# Fitting a nanobody to plastocyanin

How does a binder grip a surface that mixes negative charge with aromatic rings? This site on plastocyanin, a copper-containing electron carrier, sets aspartates and glutamates, which are costly to strip of water, beside phenylalanine, histidine and tyrosine. All structures and outcomes here, however plausible, are computed rather than measured.

Target sequence: MDETLSKDHEVLIEDFEFKPATLQISVGDTVTWINMDSAAHTATSSDEGFDSGSLSKGESFSFTFEEEGIFGYICTFHPYMEGEITVEA

Starting nanobody: QVQLQESGGGLVQPGGSLRLSCTASESIFKFNNMGWYRQISGKERELVARIDVITSDADYSDSVKGRFTITRDNTKNTVYLQMNSLKRGDTAVYYCNARRTEGLRRDDIWGQGTQVTVSS

The two are predicted to dock like this:
């Protein structure tokens, strides 16, 4: 058993939504957001400091979560778009 | 209870055009975005186009991009789908959708659908 193996997770930004909107991961895992929409979007967390900046279609942003917690985020261009990452040990 | 009323469907030859309308019974500013989906017989409902009601940012499925245009008229609480260069594969029931998101919960309101048939 390789205890150091981290997982990569994918969130698609599509149809003015984060898919999945909620995601549970382990400490050390990486999440990659990929914008599938023609409209520009962000993945921006006010509490934990990650911010993809503007993602055009096909662009991606990755963030590795090193601490347990629940991290809410939005698209700052379309603030009704909400997502949540839950990080467990 | 908000209701959506579609109109404008019909029979058209390949290469022709149709304009669909969807009128909401209340202000469209109750929603975050509105869009059109379609259901081709024997398939699942799929996105065609969606528009943000504040910014007018729009997105299109790859199969319709360049041929279809979604627009809105807030004074009439109406969204439109201009469908040009229609193909037989565009034959479907077209549904209007309006979406409101509160936190992580999503609520969708659907119209009854309007038939578009592309045939010669």
């Amino acid at each position: 058993m390789d205890e150091t193996l981290s997982k990569d997770h994918e969130v698609l930004i599509e149809d003015f939504e984060f898919k999945p909107a909620t995601l549970q991961i382990s400490v050390g895992d990486t999440v990659t957001w990929i914008n599938m929409d023609s409209a520009a979007h962000t993945a921006t967390s006010s509490d934990e400091g990650f911010d993809s900046g503007s993602l055009s279609k096909g662009e991606s942003f990755s963030f590795t979560f090193e601490e347990e917690g629940i991290f809410g985020y939005i698209c700052t261009f379309h603030p009704y778009m909400e997502g949540e990452i839950t990080v467990e040990a | 209870q908000v209701q959506l009323q579609e109109s404008g469907g019909g029979l058209v030859q390949p290469g022709g055009s149709l304009r669909l309308s969807c009128t909401a019974s209340e202000s469209i500013f109750k929603f975050n975005n509105m869009g059109w989906y379609r259901q081709i017989s024997g398939k699942e409902r799929e996105l065609v186009a969606r528009i943000d009601v504040i910014t007018s940012d729009a997105d299109y499925s790859d199969s319709v991009k360049g041929r279809f245009t979604i627009t809105r008229d807030n004074t009439k609480n109406t969204v439109y789908l201009q469908m040009n260069s229609l193909k037989r594969g565009d034959t479907a029931v077209y549904y209007c959708n309006a979406r409101r998101t509160e936190g992580l919960r999503r609520d969708d309101i659907w119209g009854q659908g309007t038939q578009v048939t592309v045939s010669s």

Numbering runs sequentially along each chain, not by an antibody scheme. Every swap is in the binder, and each mutant is compared with the incumbent, the best design so far.

## 1. p.Arg106Leu

Q: Does the p.Arg106Leu mutant show enhanced affinity over the starting design?

A: No, predicted affinity is greatly diminished. Binder Arg106, in CDR3, forms a salt bridge with target Glu17. Leucine cannot pair with that carboxylate, which may be why the mutant has no reliable modelled placement.

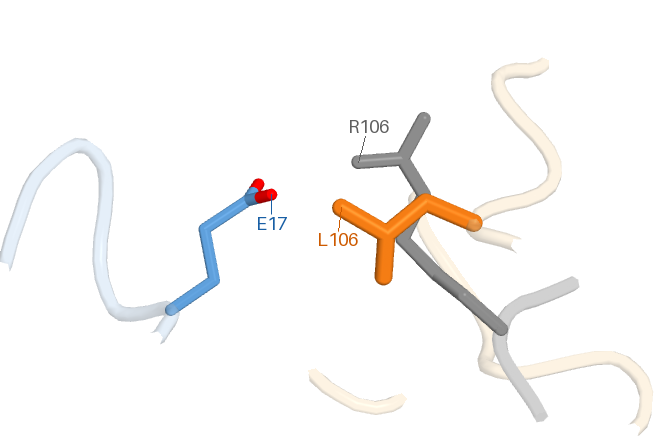
The p.Arg106Leu swap near target Glu17, with the old side chain gray, the new one orange and target residues blue. Dashes in these pictures mark polar contacts in a single prediction; the text follows the consensus of the predictions, so the two can differ.

## 2. p.Thr55Tyr

Q: Does binding survive p.Thr55Tyr intact?

A: No, it is predicted to weaken. Thr55 in CDR2 only grazes target Phe77 and His78. Tyrosine may be too bulky here, but the mutant's position is too uncertain to tell.

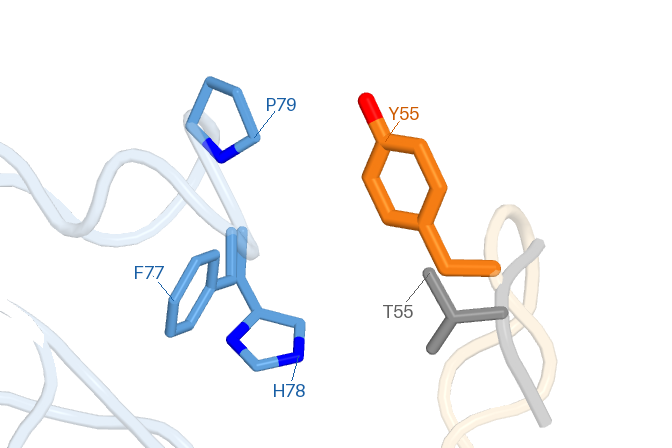
The p.Thr55Tyr swap with target Phe77, His78 and Pro79.

## 3. p.Gly103Leu

Q: Might the p.Gly103Leu mutant be expected to bind more poorly?

A: No; predicted binding is similar. Either residue at this CDR3 position merely brushes target Glu82. Binder Lys65 loses its hydrogen bond to target Ser38 at no evident cost, and the incumbent stays.

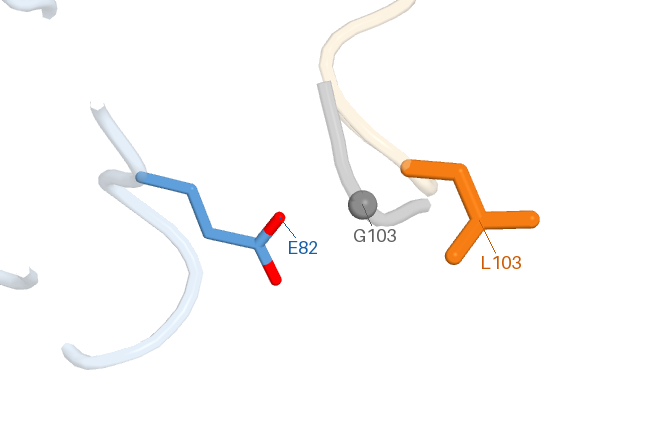
The p.Gly103Leu swap beside target Glu82.

## 4. p.Asn33Asp

Q: Is the p.Asn33Asp mutant a stronger or weaker binder than the incumbent?

A: Much weaker, by prediction. Asn33 in CDR1 hydrogen-bonds to target Tyr80, while the mutant yields no dependable complex. Aspartate keeps the shape but adds a charge that is probably costly to bury beside aromatic rings.

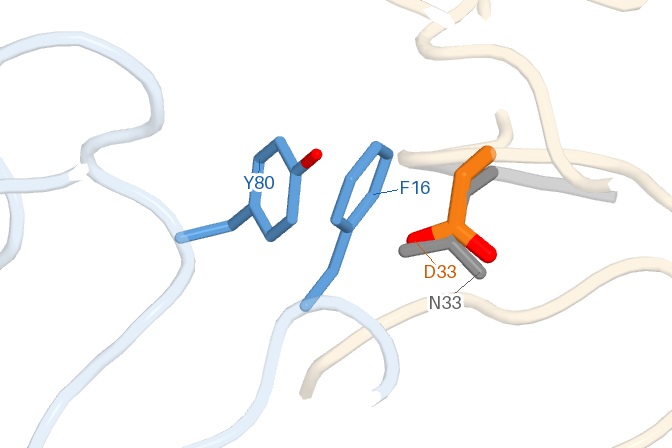
The p.Asn33Asp swap with target Phe16 and Tyr80.

## 5. p.Asp52Asn

Q: Does p.Asp52Asn enhance affinity over the incumbent?

A: No, computed affinity falls sharply. Asp52 in CDR2 nestles among target Phe16, His78 and Tyr80 and hydrogen-bonds to the tyrosine. The mutant cannot be placed with confidence, suggesting that an amide is a poor substitute for this carboxylate acceptor.

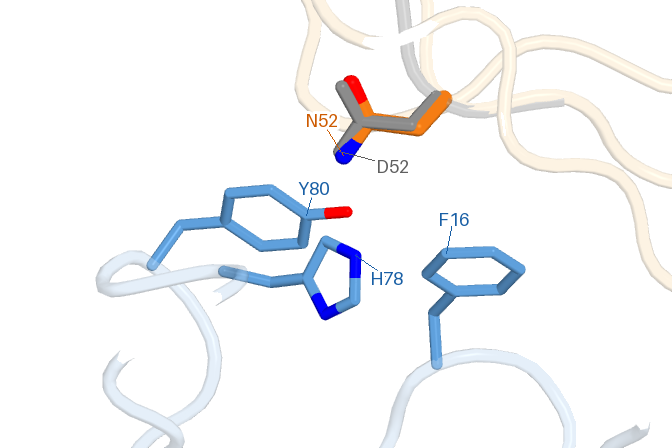
The p.Asp52Asn swap overlaid on the earlier pose, with target Phe16, His78 and Tyr80.

## 6. p.Arg50Ser/p.Asp57Asn/p.Arg99Ile/p.Leu104Phe

Q: Does binding survive p.Arg50Ser/p.Asp57Asn/p.Arg99Ile/p.Leu104Phe intact?

A: No, modelled binding weakens greatly, with no clear docking arrangement. In the incumbent, binder Arg50 forms a salt bridge with target Asp15, and binder Arg99 with target Asp15 and Glu17. Binder Asp57 hydrogen-bonds to target His78, and binder Leu104 rests against target Glu82 and Gly83. Losing both arginines is a likely cause, though no swap is isolated.

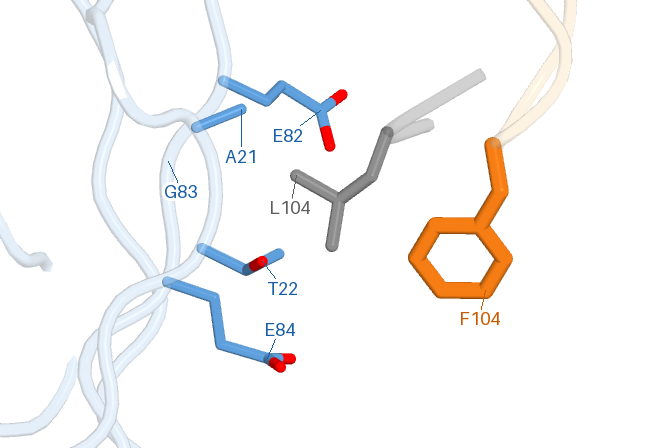
The p.Leu104Phe swap overlaid on the earlier pose, with target Ala21, Thr22 and Glu82 to Glu84.

## 7. p.Asp59Asn

Q: Might the p.Asp59Asn mutant be expected to bind more poorly?

A: No; it is predicted to bind far better and becomes the incumbent. Asp59 in CDR2 sits close to another negative charge, target Asp37. Asparagine hydrogen-bonds to that residue, meets target Phe16 and keeps a bond to the backbone of target Ser38. Turning repulsion into attraction plausibly outweighs the lost bond between binder Lys65 and target Ser38.

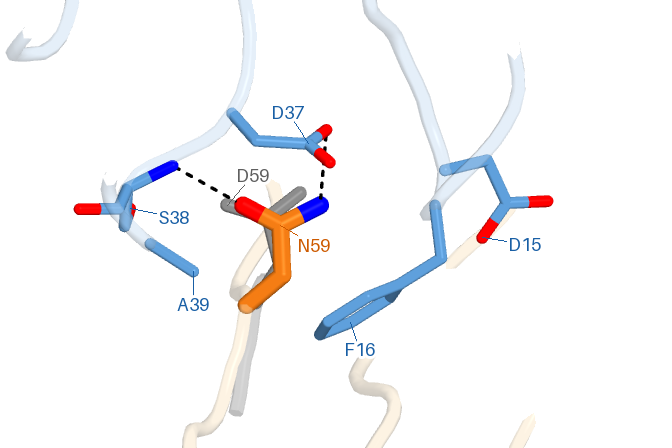
The p.Asp59Asn swap with target Phe16, Asp37 and Ser38.

## 8. p.Asp57His

Q: Is the p.Asp57His mutant a stronger or weaker binder than the incumbent?

A: Far weaker, as modelled. Asp57 in CDR2 hydrogen-bonds to target His78. A larger, mostly neutral ring may be unable to reproduce that pairing, and no trustworthy complex emerges.

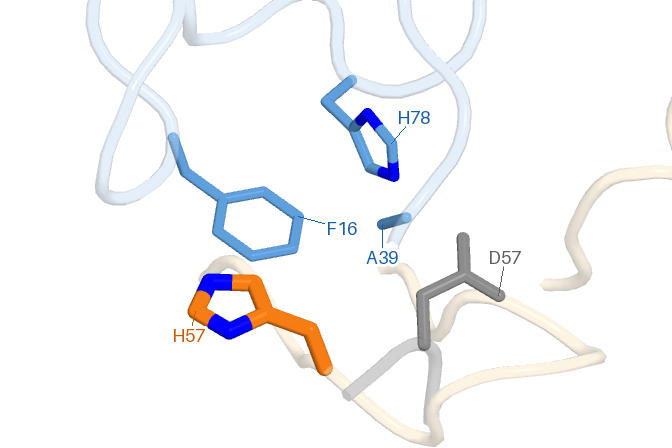
The p.Asp57His swap with target Phe16, Ala39 and His78.

## 9. p.Leu104Phe

Q: Does the p.Leu104Phe mutant show enhanced affinity over the incumbent?

A: Yes, predicted affinity is enhanced, and the swap is kept. In the incumbent, CDR3 Leu104 lies against only target Glu82. Phenylalanine spreads across target Ala21, Thr22, Glu82, Gly83 and Glu84, its flat ring probably suiting the strand surface that glycine leaves open. This points to the other swaps as the trouble in mutant 6.

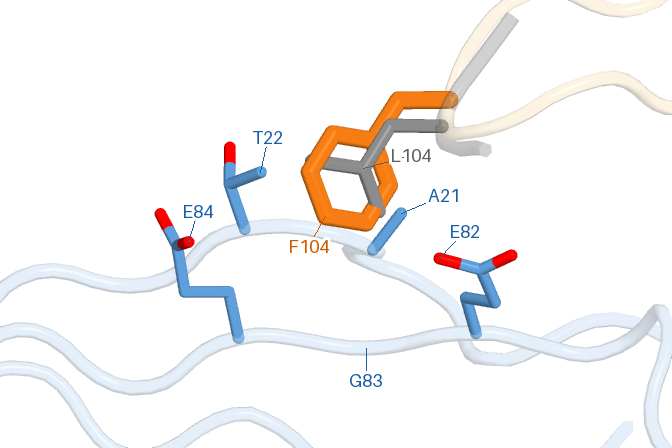
The p.Leu104Phe swap with target Ala21, Thr22 and Glu82 to Glu84.

## 10. p.Arg99Thr

Q: Does binding survive p.Arg99Thr intact?

A: No, it is expected to weaken severely. Arg99 in CDR3 forms salt bridges with target Asp15 and Glu17 and hydrogen-bonds to the former's backbone. Short, neutral threonine presumably cannot replace these links, and the mutant's placement is uncertain.

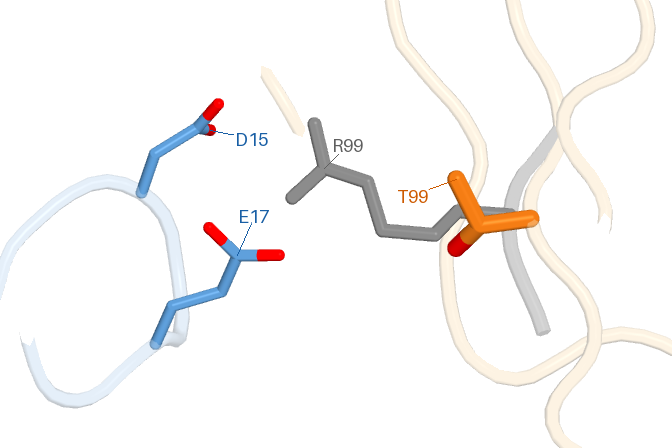
The p.Arg99Thr swap overlaid on the earlier pose, with target Asp15 and Glu17.

## 11. p.Asn59Val

Q: Might the p.Asn59Val mutant bind more poorly?

A: Yes, much poorer binding is expected. Binder Asn59 hydrogen-bonds to target Asp37 and Ser38, which valine's side chain cannot do. The mutant has no convincing fit, suggesting that this position needs polar bonding as well as neutrality.

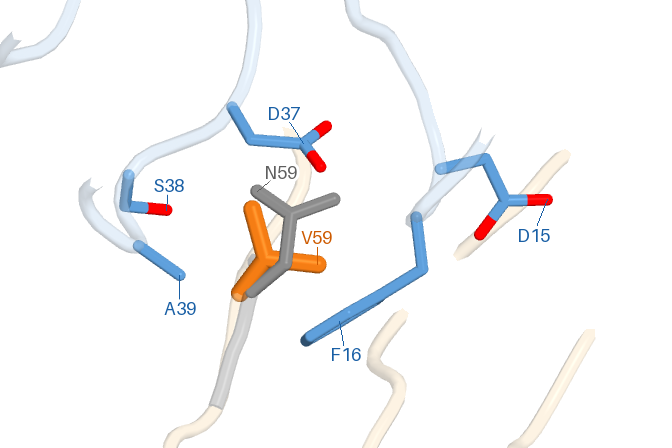
The p.Asn59Val swap overlaid on the earlier pose, with target Phe16, Asp37 and Ser38.

## 12. p.Gly103Asn

Q: Is the p.Gly103Asn mutant a stronger or weaker binder than the incumbent?

A: Neither; it is predicted to be about on par and is not kept. Like glycine, binder Asn103 only skims target Glu82, so the amide gains no firm partner.

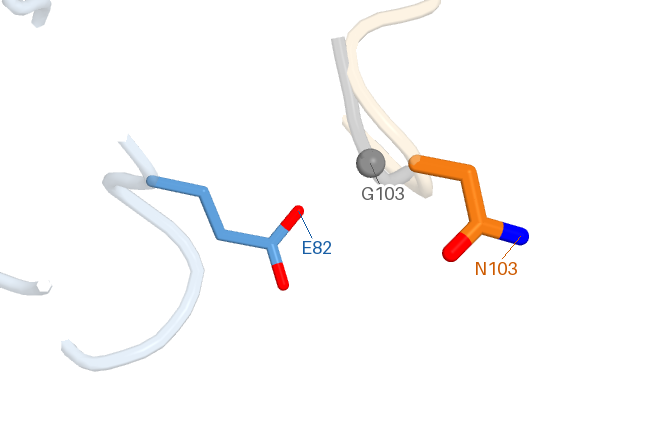
The p.Gly103Asn swap beside target Glu82.

## 13. p.Gly103Leu

Q: Does p.Gly103Leu enhance affinity over the present incumbent?

A: No, computed affinity is diminished. Leucine still hardly reaches target Glu82, and binder Phe104 loses contact with target Glu84. The same swap is neutral in mutant 3, beside binder Leu104, so the cost here may come from disturbing the neighboring ring.

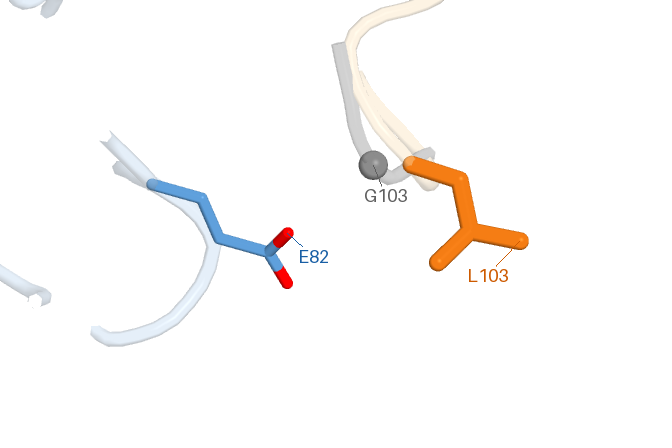
The p.Gly103Leu swap near target Glu82.

## 14. p.Asn32Arg/p.Asp57Leu/p.Thr101Val/p.Gly103Leu

Q: Does binding survive p.Asn32Arg/p.Asp57Leu/p.Thr101Val/p.Gly103Leu intact?

A: No, predicted binding drops steeply, leaving the bound geometry unresolved. In the incumbent, binder Asn32 leans on target Tyr80 and binder Asp57 bonds to target His78, while binder Thr101 and Gly103 lightly touch target Tyr80 and Glu82, respectively. Mutants 8 and 13 cast suspicion on the swaps at 57 and 103, but the blame cannot be apportioned.

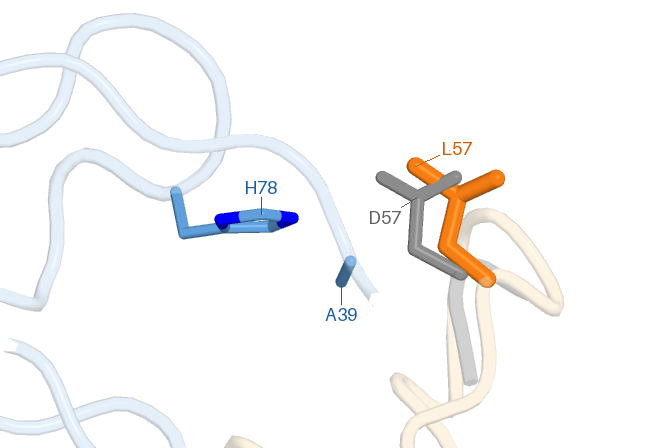
The p.Asp57Leu swap overlaid on the earlier pose, with target Ala39 and His78.

## 15. p.Lys30Arg/p.Asn33Thr/p.Gly103Asp/p.Asp107Thr

Q: Might the p.Lys30Arg/p.Asn33Thr/p.Gly103Asp/p.Asp107Thr mutant be expected to bind more poorly?

A: No; better binding is predicted, and all four swaps carry forward. Binder position 33 trades a hydrogen bond to target Tyr80 for packing against target Phe16 and Tyr80, which may suit threonine's methyl group. Binder Asp103 gains a backbone hydrogen bond to target Glu82, despite their like charges. Binder positions 30 and 107 make no lasting target contact before or after. No single swap can take the credit.

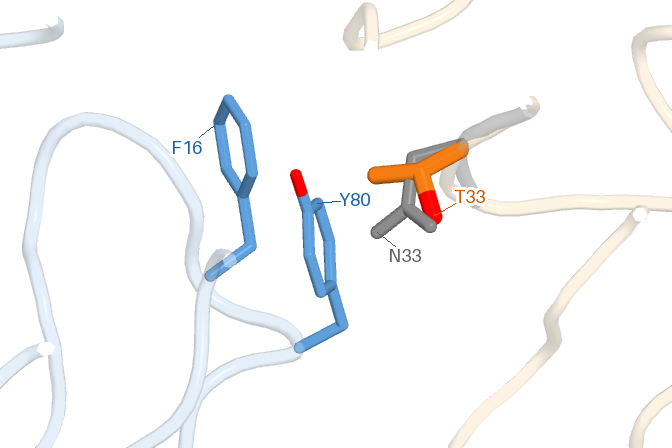
The p.Asn33Thr swap with target Phe16 and Tyr80.

## 16. p.Arg30Lys/p.Thr55Asp/p.Ser56Gly/p.Asn59Asp

Q: Is the p.Arg30Lys/p.Thr55Asp/p.Ser56Gly/p.Asn59Asp mutant a stronger or weaker binder than the incumbent?

A: Much weaker, by prediction. Binder position 59 loses its hydrogen bond to target Asp37 and again confronts it with negative charge, a likely cause given mutant 7. Binder position 55 still grazes target Phe77 and His78, while 30 and 56 stay unengaged. Binder Asp52 also loses its packing with target His78. New hydrogen bonds, from binder Lys65 to target Ser38 and the binder's Phe104 backbone to target Glu82, apparently cannot compensate.

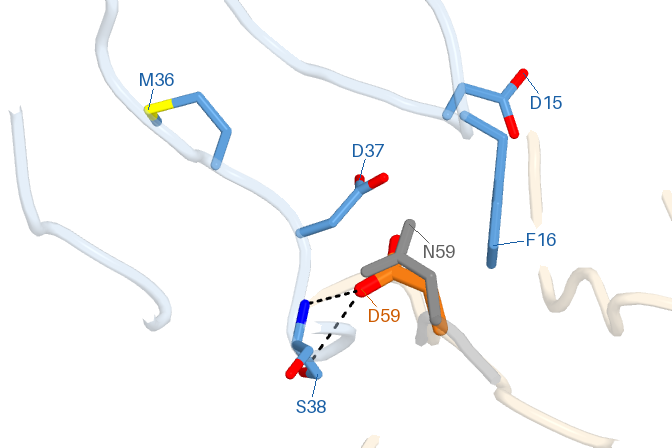
The p.Asn59Asp swap with target Phe16, Asp37 and Ser38.

## 17. p.Phe29Leu

Q: Does the p.Phe29Leu mutant show enhanced affinity over the incumbent?

A: No, modelled affinity is comparable, and the incumbent stays. Neither side chain at this CDR1 position consistently reaches the target.

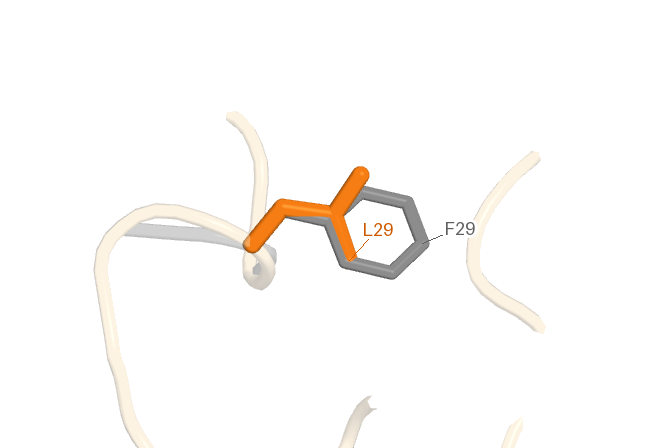
The p.Phe29Leu swap, with no target residue near enough to draw.

## 18. p.Asn32His/p.Thr33Ser/p.Ala58Leu/p.Asp103Asn

Q: Does binding survive p.Asn32His/p.Thr33Ser/p.Ala58Leu/p.Asp103Asn intact?

A: No, it is predicted to weaken greatly. Lacking threonine's methyl group, binder Ser33 loses target Phe16 and scarcely meets target Tyr80, while binder Asn103 loses the backbone bond to target Glu82. Binder His32 retains contact with target Tyr80, binder Leu58 keeps a backbone-to-backbone bond with target Ala39, and binder Asp52 gains contact with target Phe16. The losses at 33 and 103 are plausible causes, though neither is isolated.

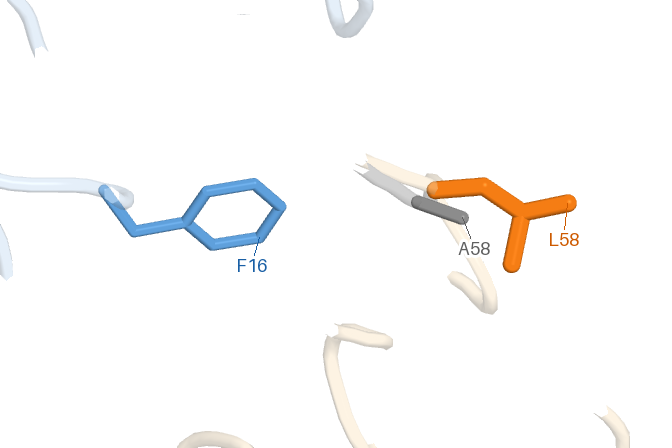
The p.Ala58Leu swap with target Phe16.

## What plastocyanin asks of a binder

The best design is mutant 15, predicted to bind far better than the start, with a confidently modelled interface. It carries p.Lys30Arg/p.Asn33Thr/p.Asp59Asn/p.Gly103Asp/p.Leu104Phe/p.Asp107Thr.

Final sequence: QVQLQESGGGLVQPGGSLRLSCTASESIFRFNTMGWYRQISGKERELVARIDVITSDANYSDSVKGRFTITRDNTKNTVYLQMNSLKRGDTAVYYCNARRTEDFRRTDIWGQGTQVTVSS

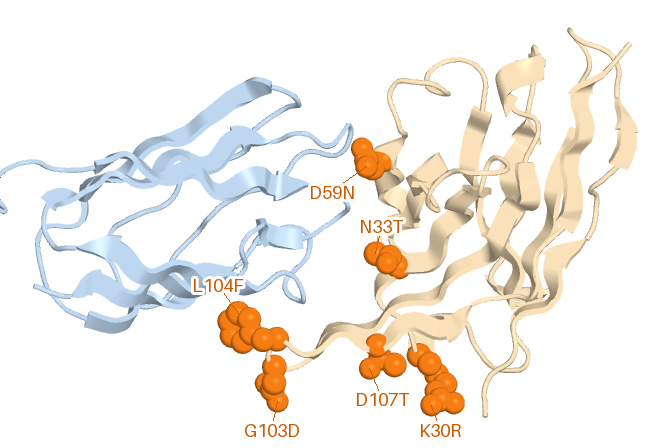
The final complex, with the target pale blue, the binder pale orange and side chains that differ from the start as orange spheres.

The predictions favor matching charge locally. Binder arginines at 50, 99 and 106 engage the acidic patch of target Asp15 and Glu17, with single swaps supporting the last two. Facing target Asp37, binder position 59 does best with a neutral, hydrogen-bonding amide. Yet aspartate is favored at binder positions 52 and 57, where its partners are target Tyr80 and His78.

For packing, the predictions favor phenylalanine at binder position 104, across the target's strands. Binder Thr33 against the aromatic rings and the backbone bond from binder Asp103 also look useful, though only combined swaps support them.

In the binder, the predictions argue against removing the salt-bridging arginines, replacing Asp52 or Asp57, and placing aspartate at 33 or 59. They also disfavor valine at 59, tyrosine at 55, and leucine at 103 when phenylalanine occupies 104.